Engineer: The target is sporulation protein YabP from Clostridia, possibly just one domain of it.

Target sequence: MEDKMGECVLSLINREKMQITGVNNVASYDEAEIVIQTVLGILVVKGAGMHITNLNLEDGNLTVDGYINKLEFSEDKGAKLRDKSKGIFSRLIR

Starting nanobody, numbered sequentially along the chain: QVQLQESGGGLVQPGGSLRLSCAASGSVNLILIMGWYRQAPGKQREQVATITDRGKANYADSVKGRFTISRDNAKNTVYLQMNSLKPEDTAVYYCNATELLPDRGLRQSWGQGTQVTVSS

Here is the predicted structure of the unmutated complex.
């Protein structure tokens, strides 16, 4: 019996539309920043006027429309999410 | 958690029409996206149509021009008008809602499904 690793496929069309597979959760959403938990780690998407137009967390699919400026897999965001325990936004104490 | 109730499914002949409805209740959060997915026997569940709280719709290619999604935000209800139905549209149709939580996270809920059968 073969175990198959999850895939995270990211398609960026004209920097106006992004389609992502392998999505486990959307940890934070607004029009300038979307923080996505994927099978490969925490993906941070930065842009302007971003709207999620399709989300199916059972299949792990996400579609975002808007202007896409930066895509980053963030080790730091992953550590901060685990440390927060749904707690206080730690960046505000500085 | 939002509760979703679908209605409007049934048996229809090819070329016919049906209108599905899905009412959401029990949520104080903004429902960012509502939509319809379907699953035929032996197939994976697939997106049919979604609509945002601002009215932007997205359709699967297989239903473009035949299906229309609409939404009444005051009633938290989404509708799917299905015209020119074909046997390949036969499936269980599931309502889906995505809530924007106060911490900016998203929470997704599914209805129990309504059967649509297109057959003579």
């Amino acid at each position: 019996m073969e175990d198959k690793m999850g895939e995270c496929v990211l398609s960026l069309i004209n920097r106006e539309k992004m389609q992502i597979t392998g999505v486990n959760n959307v940890a934070s959403y607004d029009e300038a920043e979307i923080v996505i938990q994927t099978v490969l780690g925490i993906l941070v998407v930065k842009g302007a006027g971003m709207h999620i137009t399709n989300l199916n967390l059972e299949d792990g699919n996400l579609t975002v429309d808007g202007y896409i400026n930066k895509l980053e897999f963030s080790e730091d965001k992953g550590a901060k999410l685990r440390d927060k325990s749904k707690g206080i936004f730690s960046r505000l104490i500085r | 958690q939002v509760q979703l109730q679908e209605s409007g499914g049934g048996l229809v002949q090819p070329g016919g029409s049906l209108r599905l409805s899905c009412a959401a209740s029990g949520s104080v959060n903004l429902i960012l996206i509502m939509g319809w997915y379907r699953q035929a026997p032996g197939k994976q569940r697939e997106q049919v149509a979604t609509i945002t709280d601002r009215g932007k719709a997205n359709y699967a290619d297989s239903v473009k021009g035949r299906f229309t999604i609409s939404r009444d935000n005051a009633k938290n209800t989404v509708y799917l008008q299905m015209n020119s139905l074909k046997p390949e549209d036969t499936a269980v149709y599931y309502c889906n809602a995505t809530e924007l939580l106060p911490d900016r996270g998203l929470r997704q809920s599914w209805g129990q499904g309504t059967q649509v059968t297109v057959s003579s």

Analyst: All the structures and binding effects here are computed, and experiments would be needed to confirm them.

Engineer: The first mutant changes the binder's asparagine 58 to tyrosine in CDR2 and arginine 104 to glycine in CDR3. How does it fare?

Analyst: It is a far poorer predicted binder than the starting design, which remains the baseline. Arg104 lies against the target's Ser28, forms a backbone hydrogen bond with Tyr29 and makes a salt bridge with Asp30, while Asn58 only grazes Thr53 and Asn54. The mutant has no reliable pose. Losing the charge pair is a plausible cause, but the tyrosine could also contribute.

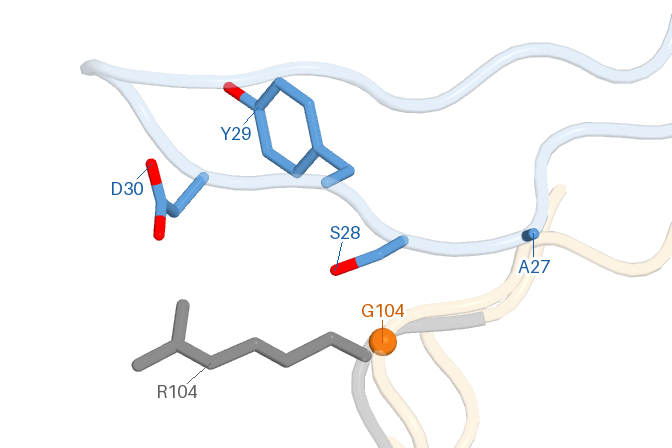
Arginine 104 to glycine, overlaid on the earlier pose near Ser28, Tyr29 and Asp30, with the old side chain gray, the new one orange and target residues blue. Only one of the repeated predictions is pictured each time, with dashes for its possible hydrogen bonds; the description keeps to bonds found in a majority of the models.

Engineer: What about threonine 52 to glycine in CDR2, with asparagine 96 to proline in CDR3?

Analyst: That ranks worse than the baseline. The binder's Thr52 rests on the target's Thr53, and Asn96 brushes Leu55. Glycine removes a side chain and proline removes a backbone hydrogen-bond donor, so either might unsettle the binding surface, though the mutant's placement is too uncertain to say.

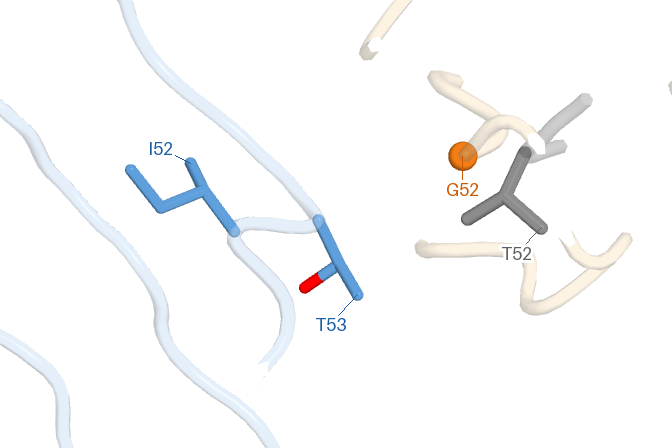
Threonine 52 to glycine, beside the target's Ile52 and Thr53.

Engineer: And arginine 107 to glutamate alone, in CDR3?

Analyst: It is expected to be a weaker binder. Arg107 has no lasting contact with the target, yet the mutant cannot be placed with confidence. The contacts don't explain this result.

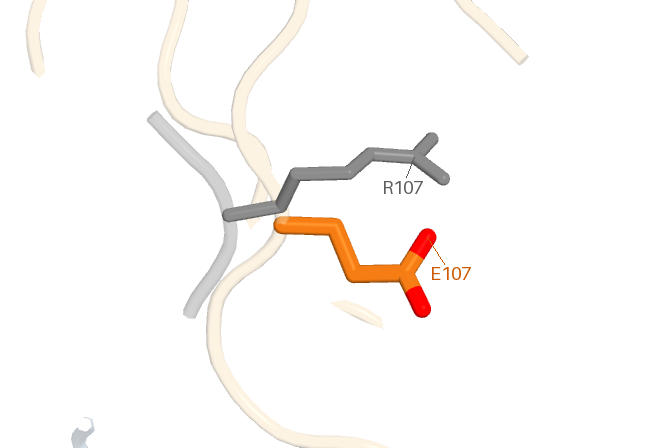
Arginine 107 to glutamate, with no target residue near enough to draw.

Engineer: Suppose the same charge reversal goes elsewhere in that loop: arginine 104 to glutamate.

Analyst: The mutant scores far below the baseline. A negative side chain replaces the positive partner of the target's Asp30, and no dependable pose emerges. Attraction probably turns into repulsion, and since this replacement comes alone, it shows that position 104 matters to the prediction.

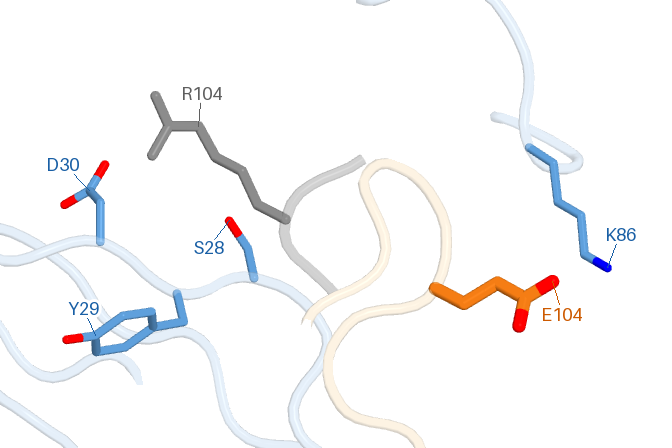
Arginine 104 to glutamate, overlaid on the earlier pose with the target's Ser28, Tyr29, Asp30 and Lys86.

Engineer: How do leucine 100 to tyrosine and leucine 106 to glutamate do together in CDR3?

Analyst: They are predicted to bind much worse. Leu106 makes a backbone hydrogen bond with the target's Val26 and nestles against Val26 and Leu55, whereas Leu100 hardly reaches Tyr29. A charge on that hydrophobic patch could be costly, but with two replacements and no trustworthy pose, that is only an inference.

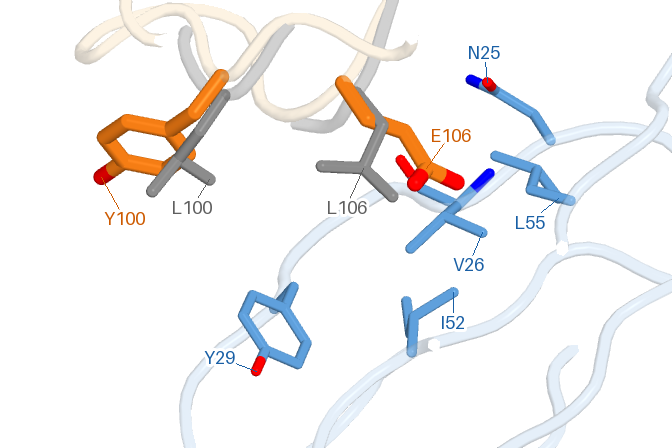
Leucine 100 to tyrosine and leucine 106 to glutamate, overlaid on the earlier pose near the target's Val26, Tyr29 and Leu55.

Engineer: Take leucine 32 to tryptophan in CDR1, plus arginine 54 to lysine in CDR2.

Analyst: This mutant ranks far worse. In the baseline, Leu32 sits against the target's Tyr29 and Arg54 forms a salt bridge with Glu31. Lysine keeps the charge with less reach, while tryptophan needs much more room. Crowding is possible, though the mutant's position is unresolved.

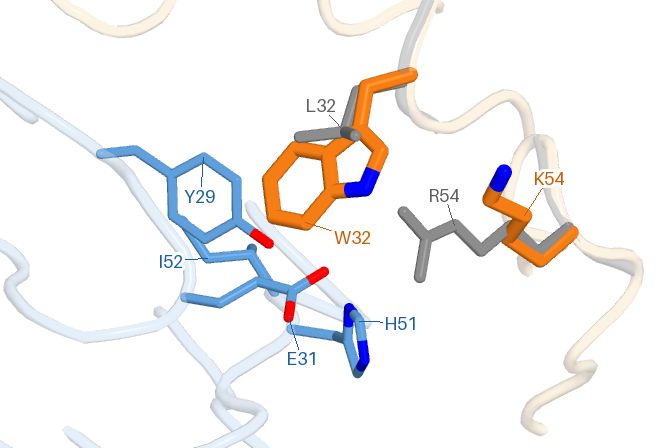
Leucine 32 to tryptophan and arginine 54 to lysine, overlaid on the earlier pose near the target's Tyr29 and Glu31.

Engineer: What happens with leucine 106 to tryptophan and glutamine 108 to aspartate?

Analyst: A much weaker binder is expected, with no settled pose. The binder's Gln108 lies on the target's Leu55 and hydrogen-bonds to the backbone of Leu55 and Leu57. Aspartate is shorter and lacks the amide donor, and tryptophan may be too large for Leu106's place beside Val26. Either could be responsible.

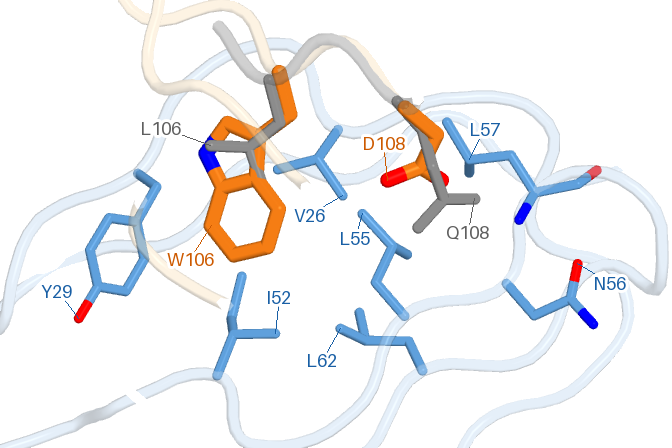
Leucine 106 to tryptophan and glutamine 108 to aspartate, overlaid on the earlier pose near the target's Val26, Leu55 and Leu57.

Engineer: And glycine 55 to methionine in CDR2, with glycine 105 to alanine in CDR3?

Analyst: This is a better predicted binder, and it becomes the baseline with both replacements. Gly105 only skims the target's Val26, Ala27 and Ser28, while Ala105 packs against Ala27. Its methyl group may fill a small gap and stiffen the loop. The binder's position 55 has no steady contact before or after, but an indirect contribution can't be excluded.

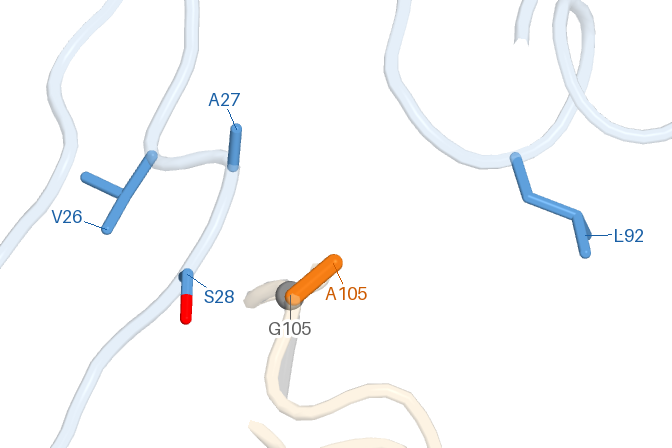
Glycine 105 to alanine, with the target's Val26, Ala27, Ser28 and Leu92.

Engineer: From there, what do threonine 50 to phenylalanine and lysine 56 to arginine do in CDR2?

Analyst: They score far below the new baseline. Phe50 lies on the target's Thr53 and Asn54 but cannot make Thr50's hydrogen bond to the Thr53 backbone. Arg56 keeps Lys56's salt bridge with the target's Asp65. In the binder's framework, Tyr37 trades its hydrogen bonds to Asn54 and Leu55 for contacts with Leu57, and Gln47 leaves Asn54. The pair seems to disrupt a polar network that the added packing does not replace.

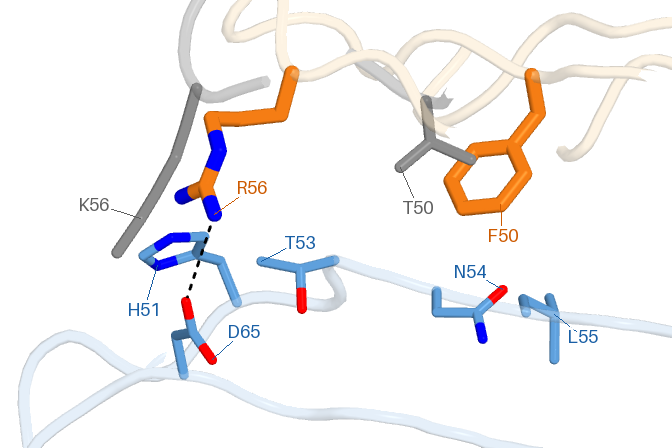
Threonine 50 to phenylalanine and lysine 56 to arginine, near the target's Thr53, Asn54 and Asp65.

Engineer: How about leucine 32 to arginine with leucine 106 to alanine?

Analyst: That is a much poorer predicted binder. Arg32 loses the contact with the target's Tyr29. Ala106 keeps the backbone bond to Val26 and adds one to Asn25, but gives up the packing on Val26, Tyr29 and Leu55. The binder's Arg104 also loses its bonds to Tyr29 and Asp30, suggesting that the hydrophobic contacts help hold the loop in place.

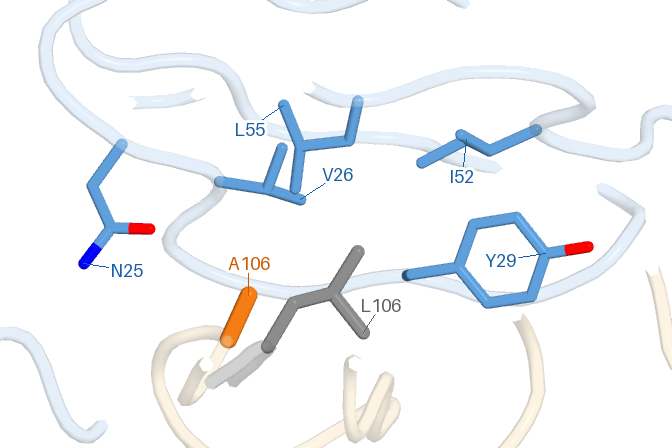
Leucine 106 to alanine, near the target's Asn25, Val26, Tyr29 and Leu55.

Engineer: And leucine 32 to alanine, paired with arginine 104 to glycine?

Analyst: It ranks far worse and yields no convincing pose. Both side chains are cut back, the one resting on the target's Tyr29 and the one pairing with Asp30. That fits the earlier results at 104, but leaves the effect of Ala32 alone unknown.

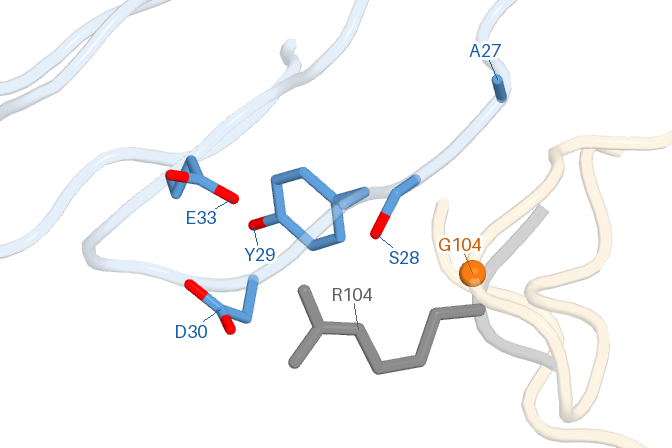
Arginine 104 to glycine, overlaid on the earlier pose near the target's Tyr29, Asp30 and Glu33.

Engineer: What about isoleucine 33 to leucine in CDR1, together with arginine 107 to glutamate?

Analyst: The mutant is predicted to bind better, so both replacements join the baseline. Ile33 touches the target's Ile52, while Leu33 spreads over Ile52, Thr53 and Asn54, and the binder's Thr98 now meets Leu55. Glu107, like the arginine, makes no steady contact. It ranked worse alone in the starting design, which points toward leucine's different branching as the benefit, although Leu33 never appears as a lone replacement.

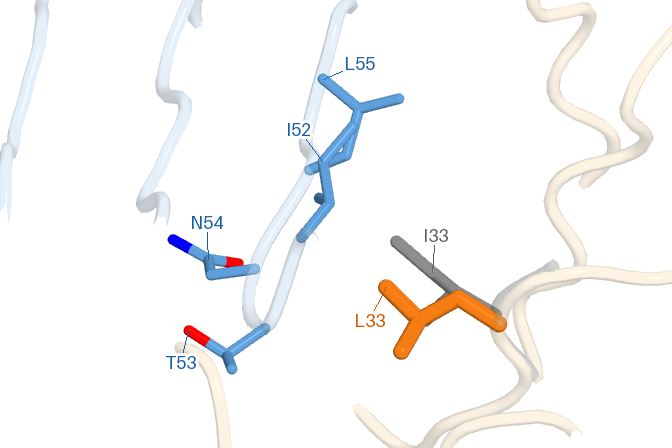
Isoleucine 33 to leucine, beside the target's Ile52, Thr53, Asn54 and Leu55.

Engineer: How does alanine 105 to tyrosine with glutamine 108 to lysine compare?

Analyst: It scores far below that baseline, and its placement is unreliable. Tyrosine puts a large ring where a methyl group meets the target's Ala27. Lysine swaps the neutral amide that bonds to the backbone of Leu55 and Leu57 for a flexible charge. Both could fit poorly, and their effects can't be separated.

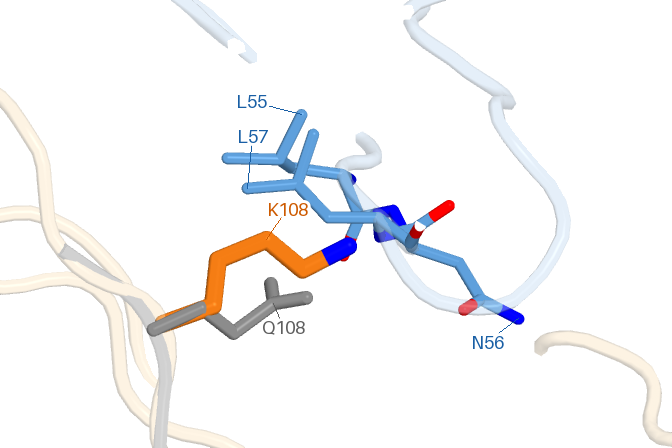
Glutamine 108 to lysine, overlaid on the earlier pose with the target's Leu55, Asn56 and Leu57.

Engineer: Consider threonine 52 to serine and leucine 106 to isoleucine.

Analyst: This is expected to be a far weaker binder. Ser52 loses a faint contact with the target's Ile52. Ile106 keeps its contacts with Val26 and Tyr29 and even reaches Ile52, but the binder's Ala105 leaves Ala27 and Arg104 loses one hydrogen bond to the Tyr29 backbone. Branching close to the backbone may shift the loop, though such modest changes only partly explain the drop.

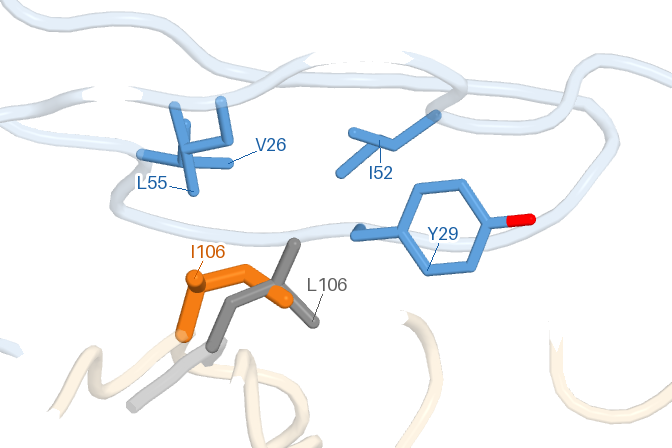
Leucine 106 to isoleucine, among the target's Val26, Tyr29, Ile52 and Leu55.

Engineer: And arginine 104 to lysine with alanine 105 to leucine?

Analyst: The pair ranks much worse. Lys104 keeps the backbone-to-backbone bond with the target's Tyr29 and forms a salt bridge with Asp30, but lacks arginine's additional bond to Tyr29. Leu105 scarcely meets Ala27, the binder's Leu106 loses its backbone bond to Val26, and Leu100 comes off Tyr29. Positive charge at 104 is apparently not enough if the loop's fit is disturbed.

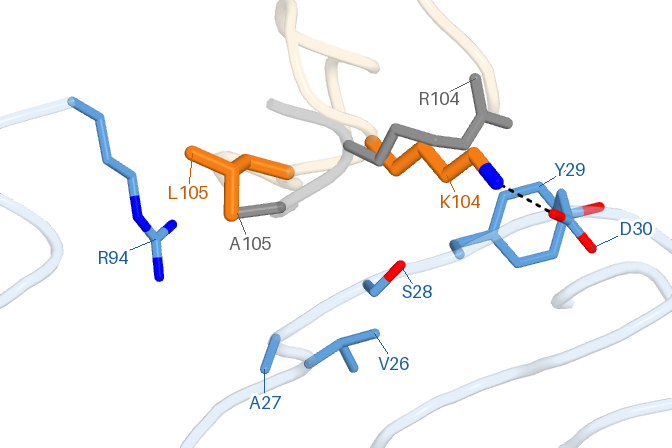
Arginine 104 to lysine and alanine 105 to leucine, near the target's Val26, Ala27, Tyr29 and Asp30.

Engineer: What does leucine 30 to histidine do in CDR1?

Analyst: It ranks about level with the baseline and is not carried forward. Neither side chain has a persistent contact with the target, which probably explains the tolerance.

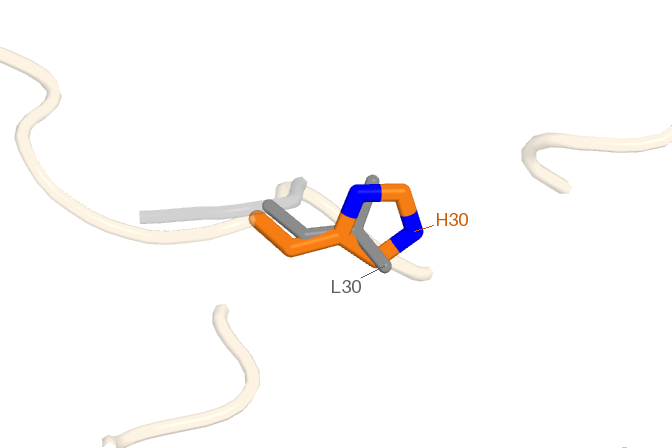
Leucine 30 to histidine, with no target residue within drawing range.

Engineer: And leucine 32 to valine, in the same loop?

Analyst: That scores above the baseline and takes its place. Val32 still rests on the target's Tyr29, and the only contact change is that the binder's Arg104 no longer packs against Asp30. The gain belongs to valine, but the contacts don't explain it. A compact hydrophobic side chain may simply sit more comfortably here.

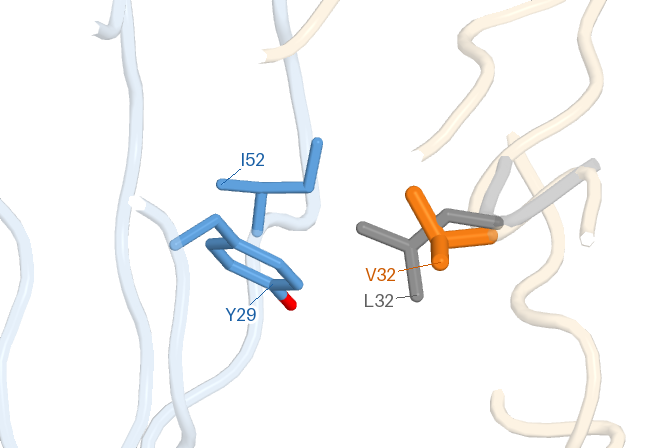
Leucine 32 to valine, next to the target's Tyr29 and Ile52.

Engineer: What about leucine 100 to glycine with leucine 106 to tryptophan?

Analyst: It is predicted to bind far worse, with no credible pose. Both leucines lie against the target's Tyr29, and Leu106 also holds Val26. Glycine may leave a gap while tryptophan overfills its site.

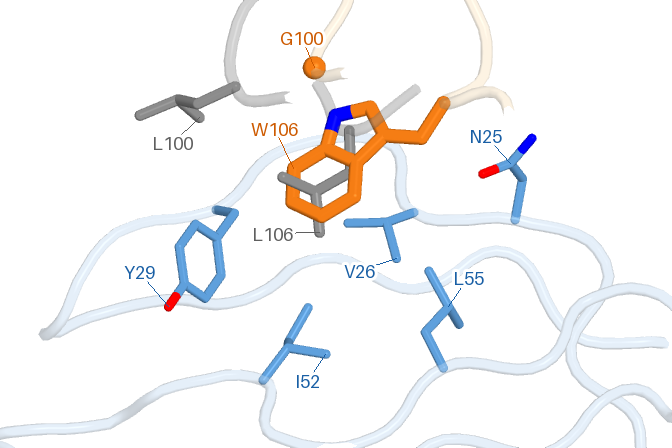
Leucine 100 to glycine and leucine 106 to tryptophan, overlaid on the earlier pose near the target's Val26, Tyr29 and Ile52.

Engineer: Which design comes out best overall?

Analyst: The one carrying Val32, Leu33, Met55, Ala105 and Glu107. It is a far better predicted binder than the start, with a confidently modelled interface.

Its sequence is: QVQLQESGGGLVQPGGSLRLSCAASGSVNLIVLMGWYRQAPGKQREQVATITDRMKANYADSVKGRFTISRDNAKNTVYLQMNSLKPEDTAVYYCNATELLPDRALEQSWGQGTQVTVSS

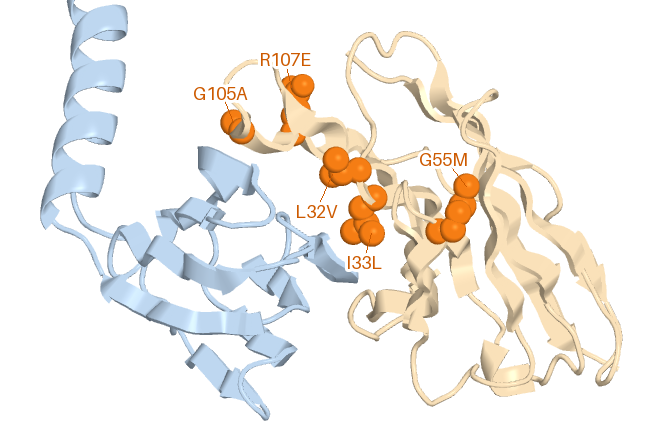
The final complex, with the target pale blue, the binder pale orange and side chains that differ from the start as orange spheres.

Engineer: So what does this target want from a binder?

Analyst: The predictions favor a close fit along two stretches of the target. From Val26 to Asp30, CDR3 pairs backbone to backbone, with arginine at 104 facing Asp30, a small alanine at 105 on Ala27, and leucine at 106 on Val26 and Tyr29. The binder's Val32 and Leu100 also cover Tyr29, and valine is preferred to leucine at 32.

From the target's His51 to Glu58, the favored design uses the binder's Leu33 and Thr98 for packing, and Tyr37, Gln47, Thr50 and Gln108 for hydrogen bonds, mostly to backbone. Its framework Arg45 pairs with Glu58, and Trp110 rests on Asn56 and Glu58.

The clearest thing to avoid is a negative charge at 104. The predictions also disfavor bulky side chains at 32, 50 and 105, and every tested departure from Leu106 or Gln108, although those warnings all come from paired replacements. Small hydrophobic adjustments that preserve the backbone hydrogen bonds look the most promising.